# Mutating an antibody Fv against a MoaD/ThiS family protein

The target was a MoaD/ThiS family protein from Methanomicrobiales.

Target (residues unprefixed): MPERNKRGNNVIKIRIRAFARFREIFGEETELSVPDGTTLAGALAEFAARSPEGRGALYEPGGALHRYVVLMKNGARIGHASAGADVLREGDELVVYPPVAGG

Starting Fv (heavy chain H:, light chain L:, each numbered sequentially): VH: EVQLVESGGGLVQPGGSLRLSCAASGFTFSSYDMNWVRQAPGKGLEWVSYIDSGSYYIYYADSVKGRFTISRDNAKNSLYLQMNSLRAEDTAVYYCARFYFFYRGDAYFGYFDYWGQGTLVTVSS VL: DIVMTQSPLSLPVTPGEPASISCRSSQSLLYIFGLNLLDWYLQKPGQSPQLLIYLASNRASGVPDRFSGSGSGTDFTLKISRVEAEDVGVYYCMQLYNHFTFGQGTRLEIK

The two are predicted to dock like this:
């Protein structure tokens, strides 16, 4: 079901897997349809909006991603600063999880 | 026209309690995150507490944790701050502040766009 | 915890002259898209604070273009190219990366 958006791009489908507390808020796996050209940061924003507690789970009161949120794309960890430049492709798998407790 | 009106300030002894209210009008209160920010006489601004639109996430400044409780009643368009175990250093004008989120380039951003006129709390023997 | 430090704390200025206010954070405020999570607020005498600058360099609606913000990471500057009498008040930077923290404030006054 490709559709054009304001940028003239088709829609792509990606998967987001959530672990631990995020799984309880968002469900274990979500398929998301986003415009072609959407970044990882943009997909996270759309993902967060799907749950009434979702934005606060991932974002600080001021709008930044919580520093402790771990992001993965296709098995590779992605830093928060890089998430805004990481353009997604059809079939990408994203993972979000809370920090691993460490001493 | 957006309006935020704080009330409930006054003079209280150390160890006492007060409950502040902020009455909101002119916007869909239930869609906005809300904050308390205080300013001691002759001093700067200090953020006190945050509550999201659905009351799922609540944060406090370390200086007030365990003594203050933020809450909201979306049906009454009202924000509250219950202040217990008050200390002299809690003396301040308390502002109700609305936080505006916007989406820009695939990320959320925001700022405080509206503030009430404040209500004075004086904690003194 | 992010500490915000402003200088100077008091800034007497002759009308028509420029003014510059420094704000430093204990941690980088640089975020996605090269944007910095720093706002500037003005509190005029007897008034509640009002937004001047958001994302370090963007003027809020209705703010005159004599105000400009700059800086990145840990060092930020608010400049007023020609101070007017209505600019009197206390200027606060605020980080919004981790909760909210204001600087101490810079009191601008006419000398």
């Amino acid at each position: 079901m490709p559709e054009r958006n304001k940028r003239g791009n088709n829609v792509i489908k990606i998967r987001i897997r959530a672990f631990a507390r995020f799984r309880e808020i968002f469900g274990e796996e979500t398929e998301l349809s986003v415009p072609d050209g959407t970044t990882l940061a943009g997909a996270l924003a759309e993902f967060a909006a799907r749950s009434p507690e979702g934005r606060g789970a991932l974002y600080e009161p001021g709008g930044a991603l919580h520093r402790y949120v771990v992001l993965m794309k296709n098995g590779a960890r992605i830093g928060h600063a890089s998430a805004g430049a990481d353009v997604l492709r059809e079939g990408d798998e994203l993972v979000v999880y809370p920090p691993v407790a460490g001493g | 026209e957006v309006q935020l009106v704080e009330s409930g300030g006054g003079l209280v002894q150390p160890g006492g309690s007060l409950r502040l209210s902020c009455a909101a009008s002119g916007f869909t209160f239930s869609s906005y995150d809300m904050n308390w920010v205080r300013q001691a006489p002759g001093k700067g601004l200090e953020w006190v507490s945050y509550i999201d639109s659905g009351s799922y996430y609540i944060y406090y400044a370390d200086s007030v944790k365990g003594r203050f409780t933020i809450s909201r009643d979306n049906a009454k368009n009202s924000l509250y701050l219950q202040m217990n175990s008050l200390r002299a250093e809690d003396t301040a004008v308390y502002y109700c502040a609305r936080f505006y989120f916007f989406y820009r380039g695939d990320a959320y951003f925001g700022y405080f766009d509206y503030w009430g006129q404040g209500t004075l709390v004086t904690v003194s023997s | 915890d992010i500490v915000m430090t402003q200088s100077p704390l008091s800034l007497p200025v002759t009308p028509g002259e420029p003014a510059s206010i420094s704000c430093r954070s204990s941690q980088s405020l640089l975020y996605i898209f090269g944007l910095n999570l720093l706002d500037w607020y003005l509190q005029k005498p007897g008034q509640s604070p009002q937004l001047l600058i958001y994302l370090a360099s963007n003027r809020a609606s209705g703010v005159p273009d004599r105000f400009s913000g700059s800086g990145s990471g840990t060092d930020f500057t608010l400049k007023i190219s020609r101070v007017e009498a209505e600019d009197v008040g206390v200027y606060y930077c605020m980080q919004l990366y981790n909760h909210f923290t204001f600087g101490q404030g810079t009191r601008l006054e006419i000398k």

All structures and binding effects described here were computed, and none was measured.

Step 1. H:p.Tyr57Arg replaced a CDR-H2 tyrosine that lay against Glu53, Gly56 and Ala57 and hydrogen-bonded to the backbone of Glu53 and Ala57. The variant was predicted to engage the target less strongly than the starting design, which remained the incumbent. Arginine held only Gly56, by packing and a backbone hydrogen bond, and came close to Arg21. Lost ring packing and charge repulsion probably both hurt.

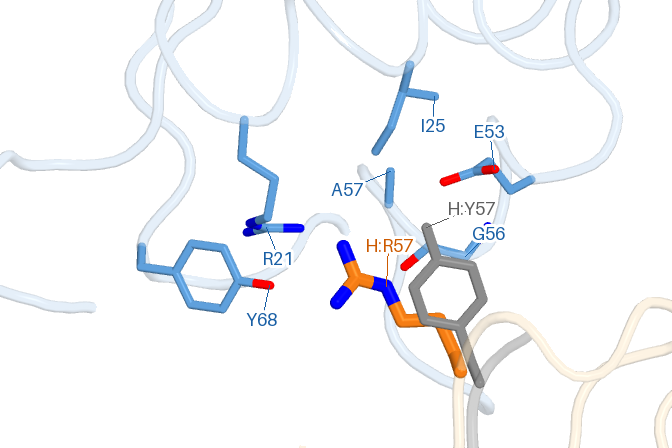
H:p.Tyr57Arg, with the old side chain gray, the new one orange, and target residues including Arg21, Glu53, Gly56 and Ala57 blue. Here and below, any dashes link polar atoms that lie close in one sampled model; the description keeps to bonds found in a majority of the models.

Step 2. L:p.Ile32Tyr enlarged a CDR-L1 residue that only grazed Ala41, His80 and Gly84. Following this mutation, the target was expected to be bound worse than by the incumbent. The tyrosine settled against His80, but the backbone hydrogen bond from L:His99 to Glu60 disappeared, suggesting that the ring was accommodated at a cost elsewhere.

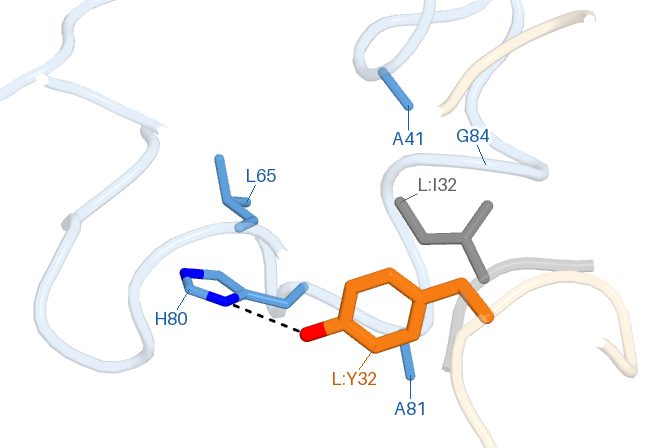
L:p.Ile32Tyr beside Ala41, His80 and Gly84.

Step 3. H:p.Asp106Gly + L:p.Asn98Arg changed both CDR3 loops. The aspartate had hydrogen-bonded to Thr39 and rested on helical Ala41 and Gly42, while the asparagine had skimmed Glu60 and Arg67. Together the changes increased predicted affinity, and the pair was carried forward. Glycine merely brushed the helix, and arginine sat near the like-charged Arg67, so the contacts did not explain the gain.

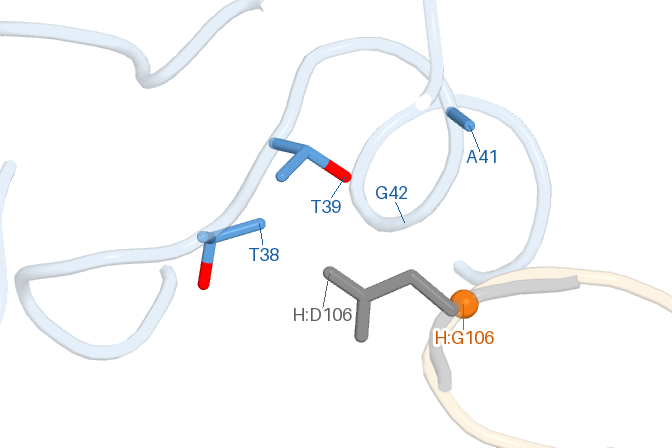
H:p.Asp106Gly beside Thr39, Ala41 and Gly42.

Step 4. L:p.Phe33Trp + L:p.Leu96Phe enlarged side chains that touched Gly84 and Gly62, respectively. The prediction: likely a poorer binder than the incumbent. Each new ring kept its predecessor's partner, while H:Phe101 traded Gly63 for Pro61 and Gly62. The added bulk may have nudged the fit around this target loop, though neither mutation could be singled out.

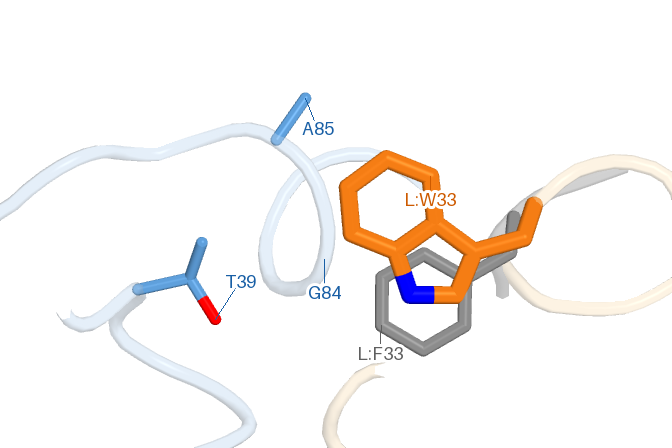
L:p.Phe33Trp with Thr39, Gly84 and Ala85.

Step 5. H:p.Tyr103Lys replaced a CDR-H3 ring that leaned on Ala45. In the modelled complex this was an affinity-enhancing change, and it joined the incumbent. Lysine formed a salt bridge with Glu46 on the same helix, and H:Phe101 picked up Pro61, although H:Tyr108 lost its hydrogen bond to the Ala45 backbone. A flexible cation apparently suited this acidic spot better than an aromatic ring.

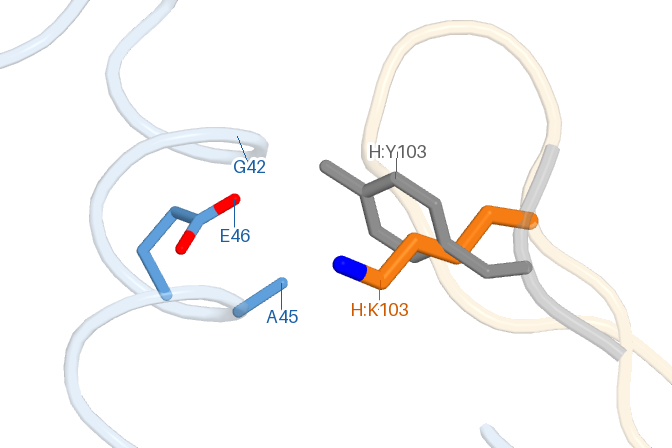
H:p.Tyr103Lys with Gly42, Ala45 and Glu46.

Step 6. H:p.Tyr57Asn + H:p.Gly110Ser altered the tyrosine bonded to the Glu53 and Ala57 backbone, along with a CDR-H3 glycine that scarcely reached Gly62. Put simply, the pair was predicted to make the Fv stick less tightly than the incumbent. Asparagine kept only Gly56, serine hydrogen-bonded to the Pro61 backbone, and packing was reshuffled from Pro61 to Ala64. The new bond probably could not repay the loss of the tyrosine.

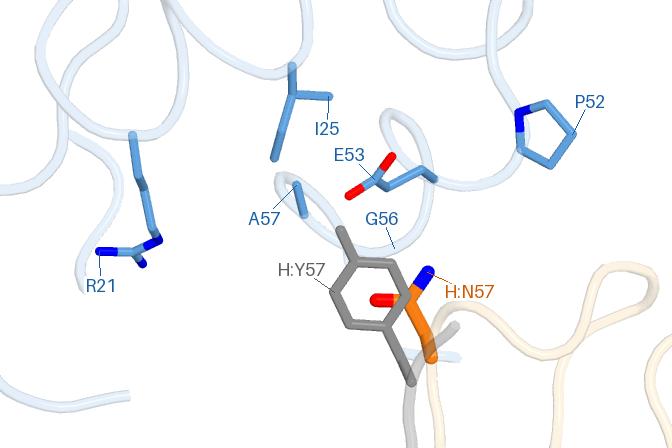
H:p.Tyr57Asn near Glu53, Gly56 and Ala57.

Step 7. H:p.Tyr108Phe + L:p.His99Leu removed the hydroxyl from a ring nestled among Ala45, Arg55, Tyr59 and Gly63, and replaced a CDR-L3 histidine lying on Pro61. This variant was computed to engage the target more strongly than the incumbent, and succeeded it. Phenylalanine kept the same neighbours, leucine retained Pro61 and restored the backbone hydrogen bond to Glu60, and L:Leu96 regained Gly62. Shedding a hydroxyl that no longer bonded to the target may have helped, as may a greasier partner for proline.

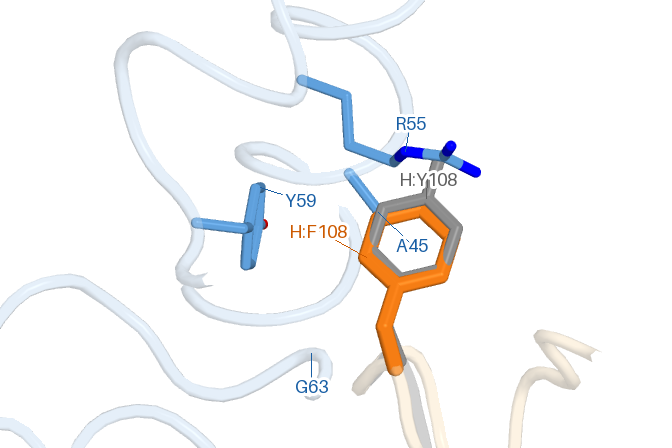
H:p.Tyr108Phe among Ala45, Arg55, Tyr59 and Gly63.

Step 8. H:p.Tyr50Glu + L:p.Ile32Leu exchanged a CDR-H2 ring on Pro61 and an isoleucine loosely adjoining Ala41, His80, Ala81 and Gly84. Following these mutations, the target was expected to be bound far worse than by the incumbent. The complex could not be modelled reliably, leaving no new contacts to read. Putting a carboxylate where a ring had covered proline seemed the likelier cause, but was not tested alone.

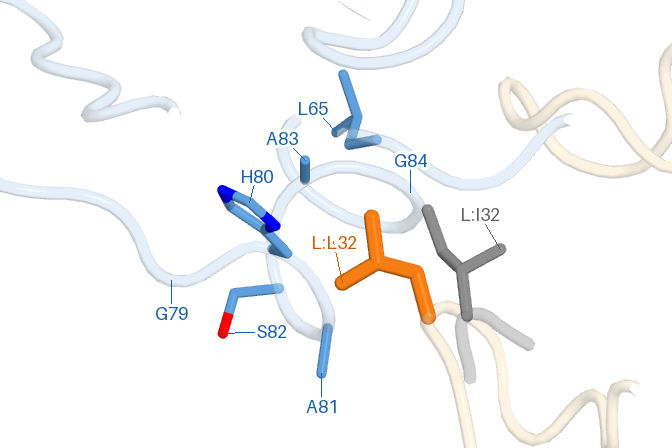
L:p.Ile32Leu laid onto the earlier design's pose, near His80, Ala81 and Gly84.

Step 9. L:p.Arg98Ser removed the arginine from step 3, which by now formed a salt bridge with Glu60. The change left predicted affinity essentially unaltered, and the incumbent kept its arginine. Serine made only glancing contact with Glu60, so the bridge was probably worth little, as is common for ion pairs exposed to water.

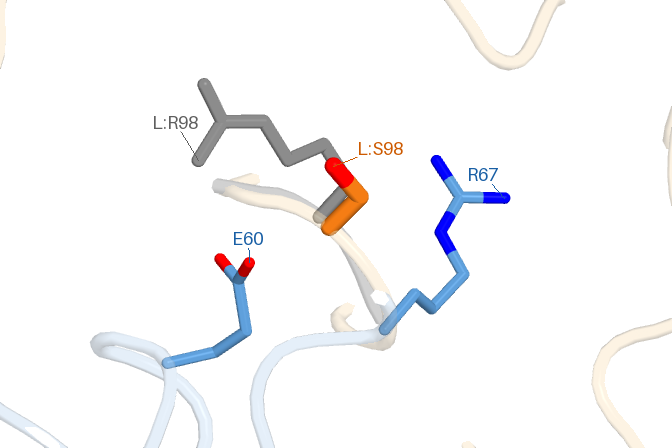
L:p.Arg98Ser with Glu60 and Arg67.

Step 10. H:p.Tyr57Asp + H:p.Gly106Tyr replaced the tyrosine spanning Glu53, Gly56 and Ala57 and the glycine skirting Ala41, Gly42 and Ala45. The prediction: likely a much poorer binder than the incumbent. Aspartate touched only Gly56 and the new tyrosine met Gly42, while H:Phe101 lost Pro61 and H:Phe108 lost Arg55. Missing backbone bonds, an acid near Glu53 and bulk against the helix could all have contributed.

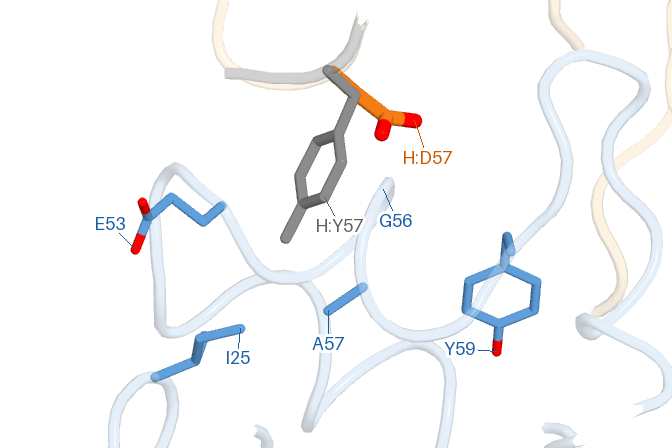
H:p.Tyr57Asp near Glu53, Gly56, Ala57 and Tyr59.

Step 11. H:p.Asp33Trp replaced the CDR-H1 aspartate that formed a salt bridge with Arg55. In the modelled complex this was an affinity-reducing change, and it was dropped. Tryptophan spread over Arg55, Gly56 and Pro61, but H:Tyr57 lost its hydrogen bonds to the target backbone and H:Phe101 came off Pro61. The indole seemed both to forfeit a charge pair and to crowd its neighbours.

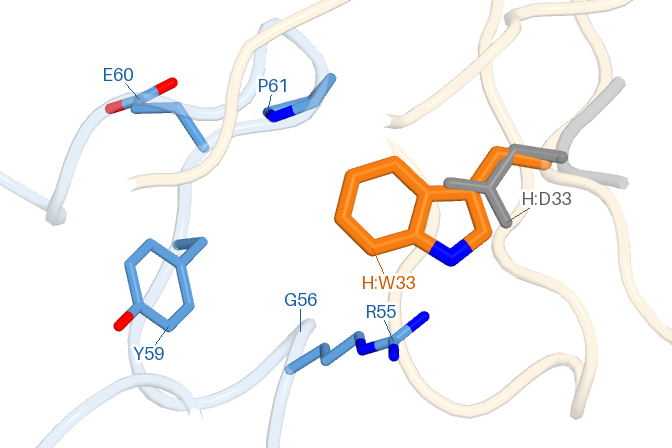
H:p.Asp33Trp with Arg55, Gly56 and Pro61.

Step 12. L:p.Tyr31Leu + L:p.Leu96Phe changed a CDR-L1 tyrosine that covered Ala64 and hydrogen-bonded to the Leu65 backbone, together with the leucine on Gly62. In short, the Fv was predicted to stick far less tightly than the incumbent. The new residues still met Ala64 and Gly62, but the Leu65 bond vanished, as did the bond from L:Leu99 to Glu60. L:Tyr97 also left Ala64 as L:Leu37 reached it. Either mutation might have unsettled the light chain's hold on this loop.

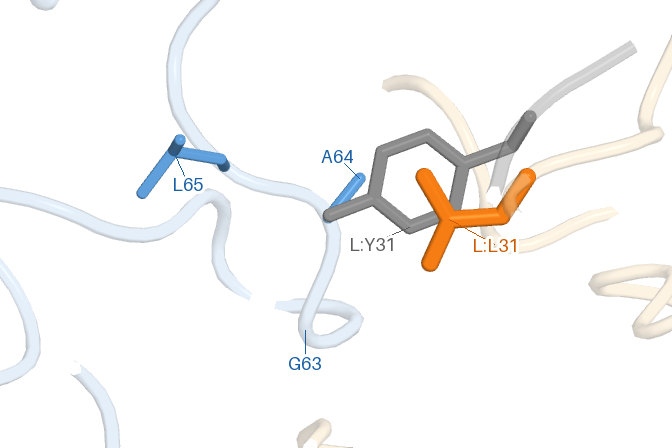
L:p.Tyr31Leu beside Gly63, Ala64 and Leu65.

Step 13. H:p.Tyr57Met + L:p.Tyr31Phe replaced tyrosines bonded to target backbone, the former at Glu53 and Ala57 and the latter at Leu65. The variant was predicted to engage the target far less strongly than the incumbent. Methionine reached only Gly56, phenylalanine lay on Gly63 and Ala64, and neither made a hydrogen bond. Packing also shifted elsewhere, with H:Tyr56 leaving Pro52. Nonpolar contact apparently could not stand in for the polar anchors.

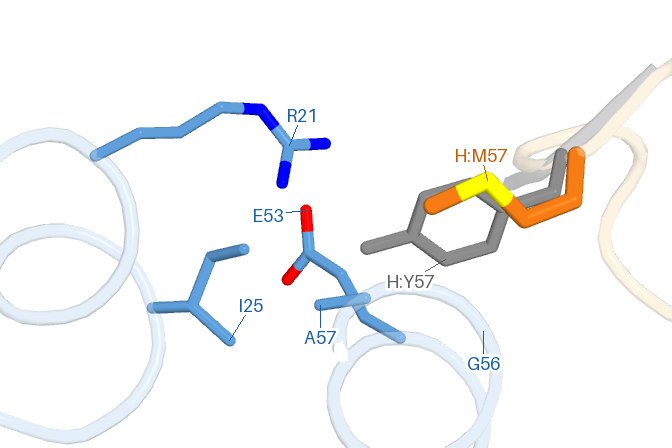
H:p.Tyr57Met near Arg21, Glu53, Gly56 and Ala57.

Step 14. H:p.Tyr57Trp + L:p.Tyr31Phe changed the same backbone-bonded tyrosines. Following this pair, the target was expected to be bound worse than by the incumbent. Tryptophan kept a hydrogen bond to the Glu53 backbone and covered Gly56 and Ala57, while phenylalanine touched Ala64 and Leu65 without bonding. The loss was milder than in step 13, which shared the light-chain mutation, suggesting that an aromatic hydrogen-bond donor was the closer substitute for H:Tyr57.

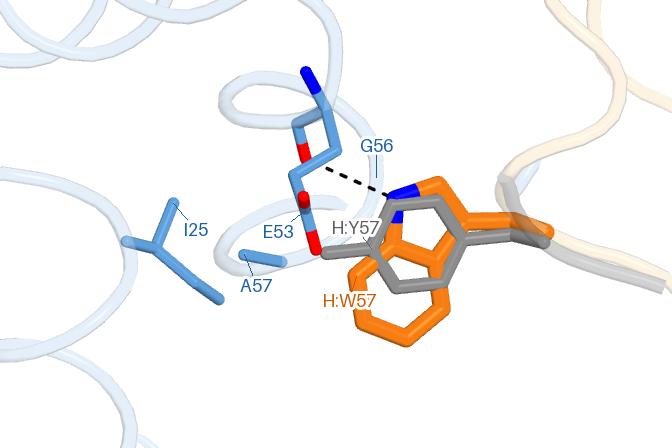
H:p.Tyr57Trp near Ile25, Glu53, Gly56 and Ala57.

Step 15. L:p.Gln27Val removed a CDR-L1 amide that hydrogen-bonded to Arg67. The change made no appreciable difference to computed affinity, and the incumbent stood. Valine found no lasting contact with the target, so that bond between flexible side chains had probably contributed little.

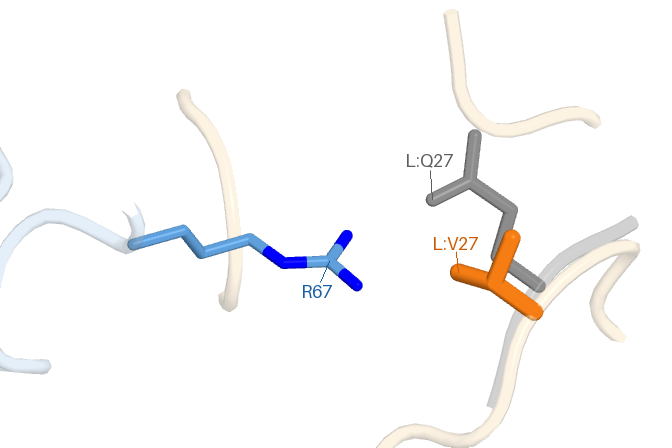
L:p.Gln27Val with Arg67.

Step 16. H:p.Phe101Pro + L:p.Leu99His replaced a CDR-H3 ring touching Arg55, Pro61 and Gly63, and reverted the leucine that met Glu60 and Pro61. The prediction: likely on par with the incumbent, which was retained. Proline had no stable partner, histidine kept just the backbone bond to Glu60, H:Phe108 lost Tyr59 and Gly63, and the L:Arg98 bridge broke. Fresh packing by H:Phe99, L:Ile32 and L:Leu37 may have compensated.

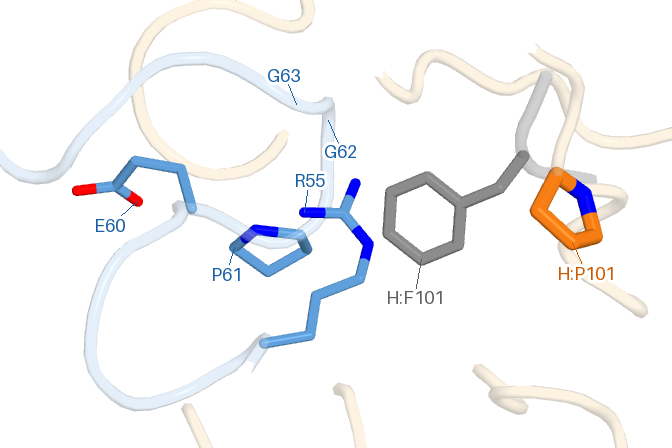
H:p.Phe101Pro with Arg55, Pro61 and Gly63.

Step 17. L:p.Tyr97Thr shortened a CDR-L3 side chain resting on Ala64. In the modelled complex this was a roughly affinity-neutral change, and it was not carried forward. Threonine only brushed Glu60, Ala64 and Arg67, implying that the ring's packing was dispensable.

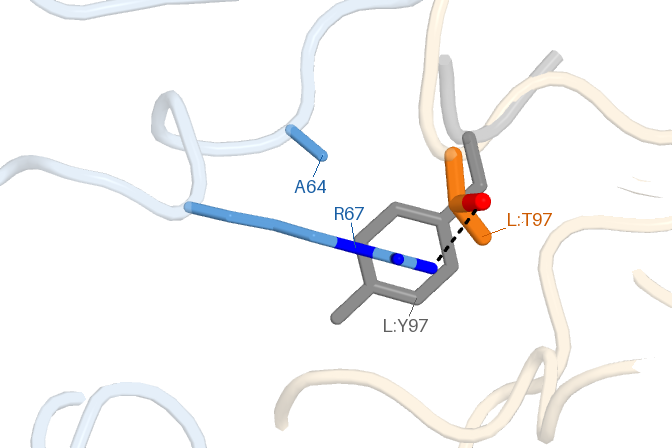
L:p.Tyr97Thr beside Ala64 and Arg67.

The best design overall was the incumbent from step 7, carrying H:p.Tyr103Lys + H:p.Asp106Gly + H:p.Tyr108Phe + L:p.Asn98Arg + L:p.His99Leu. It was predicted to bind far better than the start, through a confidently modelled interface.

Final Fv: VH: EVQLVESGGGLVQPGGSLRLSCAASGFTFSSYDMNWVRQAPGKGLEWVSYIDSGSYYIYYADSVKGRFTISRDNAKNSLYLQMNSLRAEDTAVYYCARFYFFKRGGAFFGYFDYWGQGTLVTVSS VL: DIVMTQSPLSLPVTPGEPASISCRSSQSLLYIFGLNLLDWYLQKPGQSPQLLIYLASNRASGVPDRFSGSGSGTDFTLKISRVEAEDVGVYYCMQLYRLFTFGQGTRLEIK

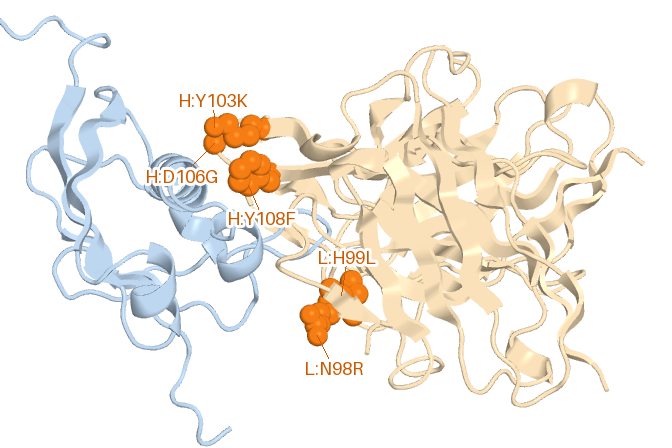
The whole final complex, with the target pale blue, the Fv pale orange and the side chains that differ from the start as orange spheres.

The predictions favored a binder that laid aromatic rings over the target's Glu53 to Leu65 stretch, where small residues left the backbone accessible, and hydrogen-bonded to that backbone. H:Tyr57 was the clearest case, since every variant replacing it lost ground. L:Tyr31 at Leu65 and H:Tyr50 on Pro61 also looked important, although they were changed only in pairs. H:Phe108 and L:Leu99 supplied nonpolar packing and were favored together.

Among charges, the models preferred an acid at H:Asp33, facing Arg55, and a base at H:Lys103, near Glu46, though the lysine's bridge did not persist in the final model. Glycine appeared to suit the helix-facing H:Gly106 position, but was never tested alone. L:Gln27, L:Tyr97 and L:Arg98 each tolerated a substitution, as did H:Phe101 within a pair.

The predictions argued against removing the backbone-bonded tyrosines, trading the CDR-H2 rings for charged residues, and forcing larger aromatics in at H:Asp33 or L:Ile32, or, less certainly, at L:Phe33 and L:Leu96.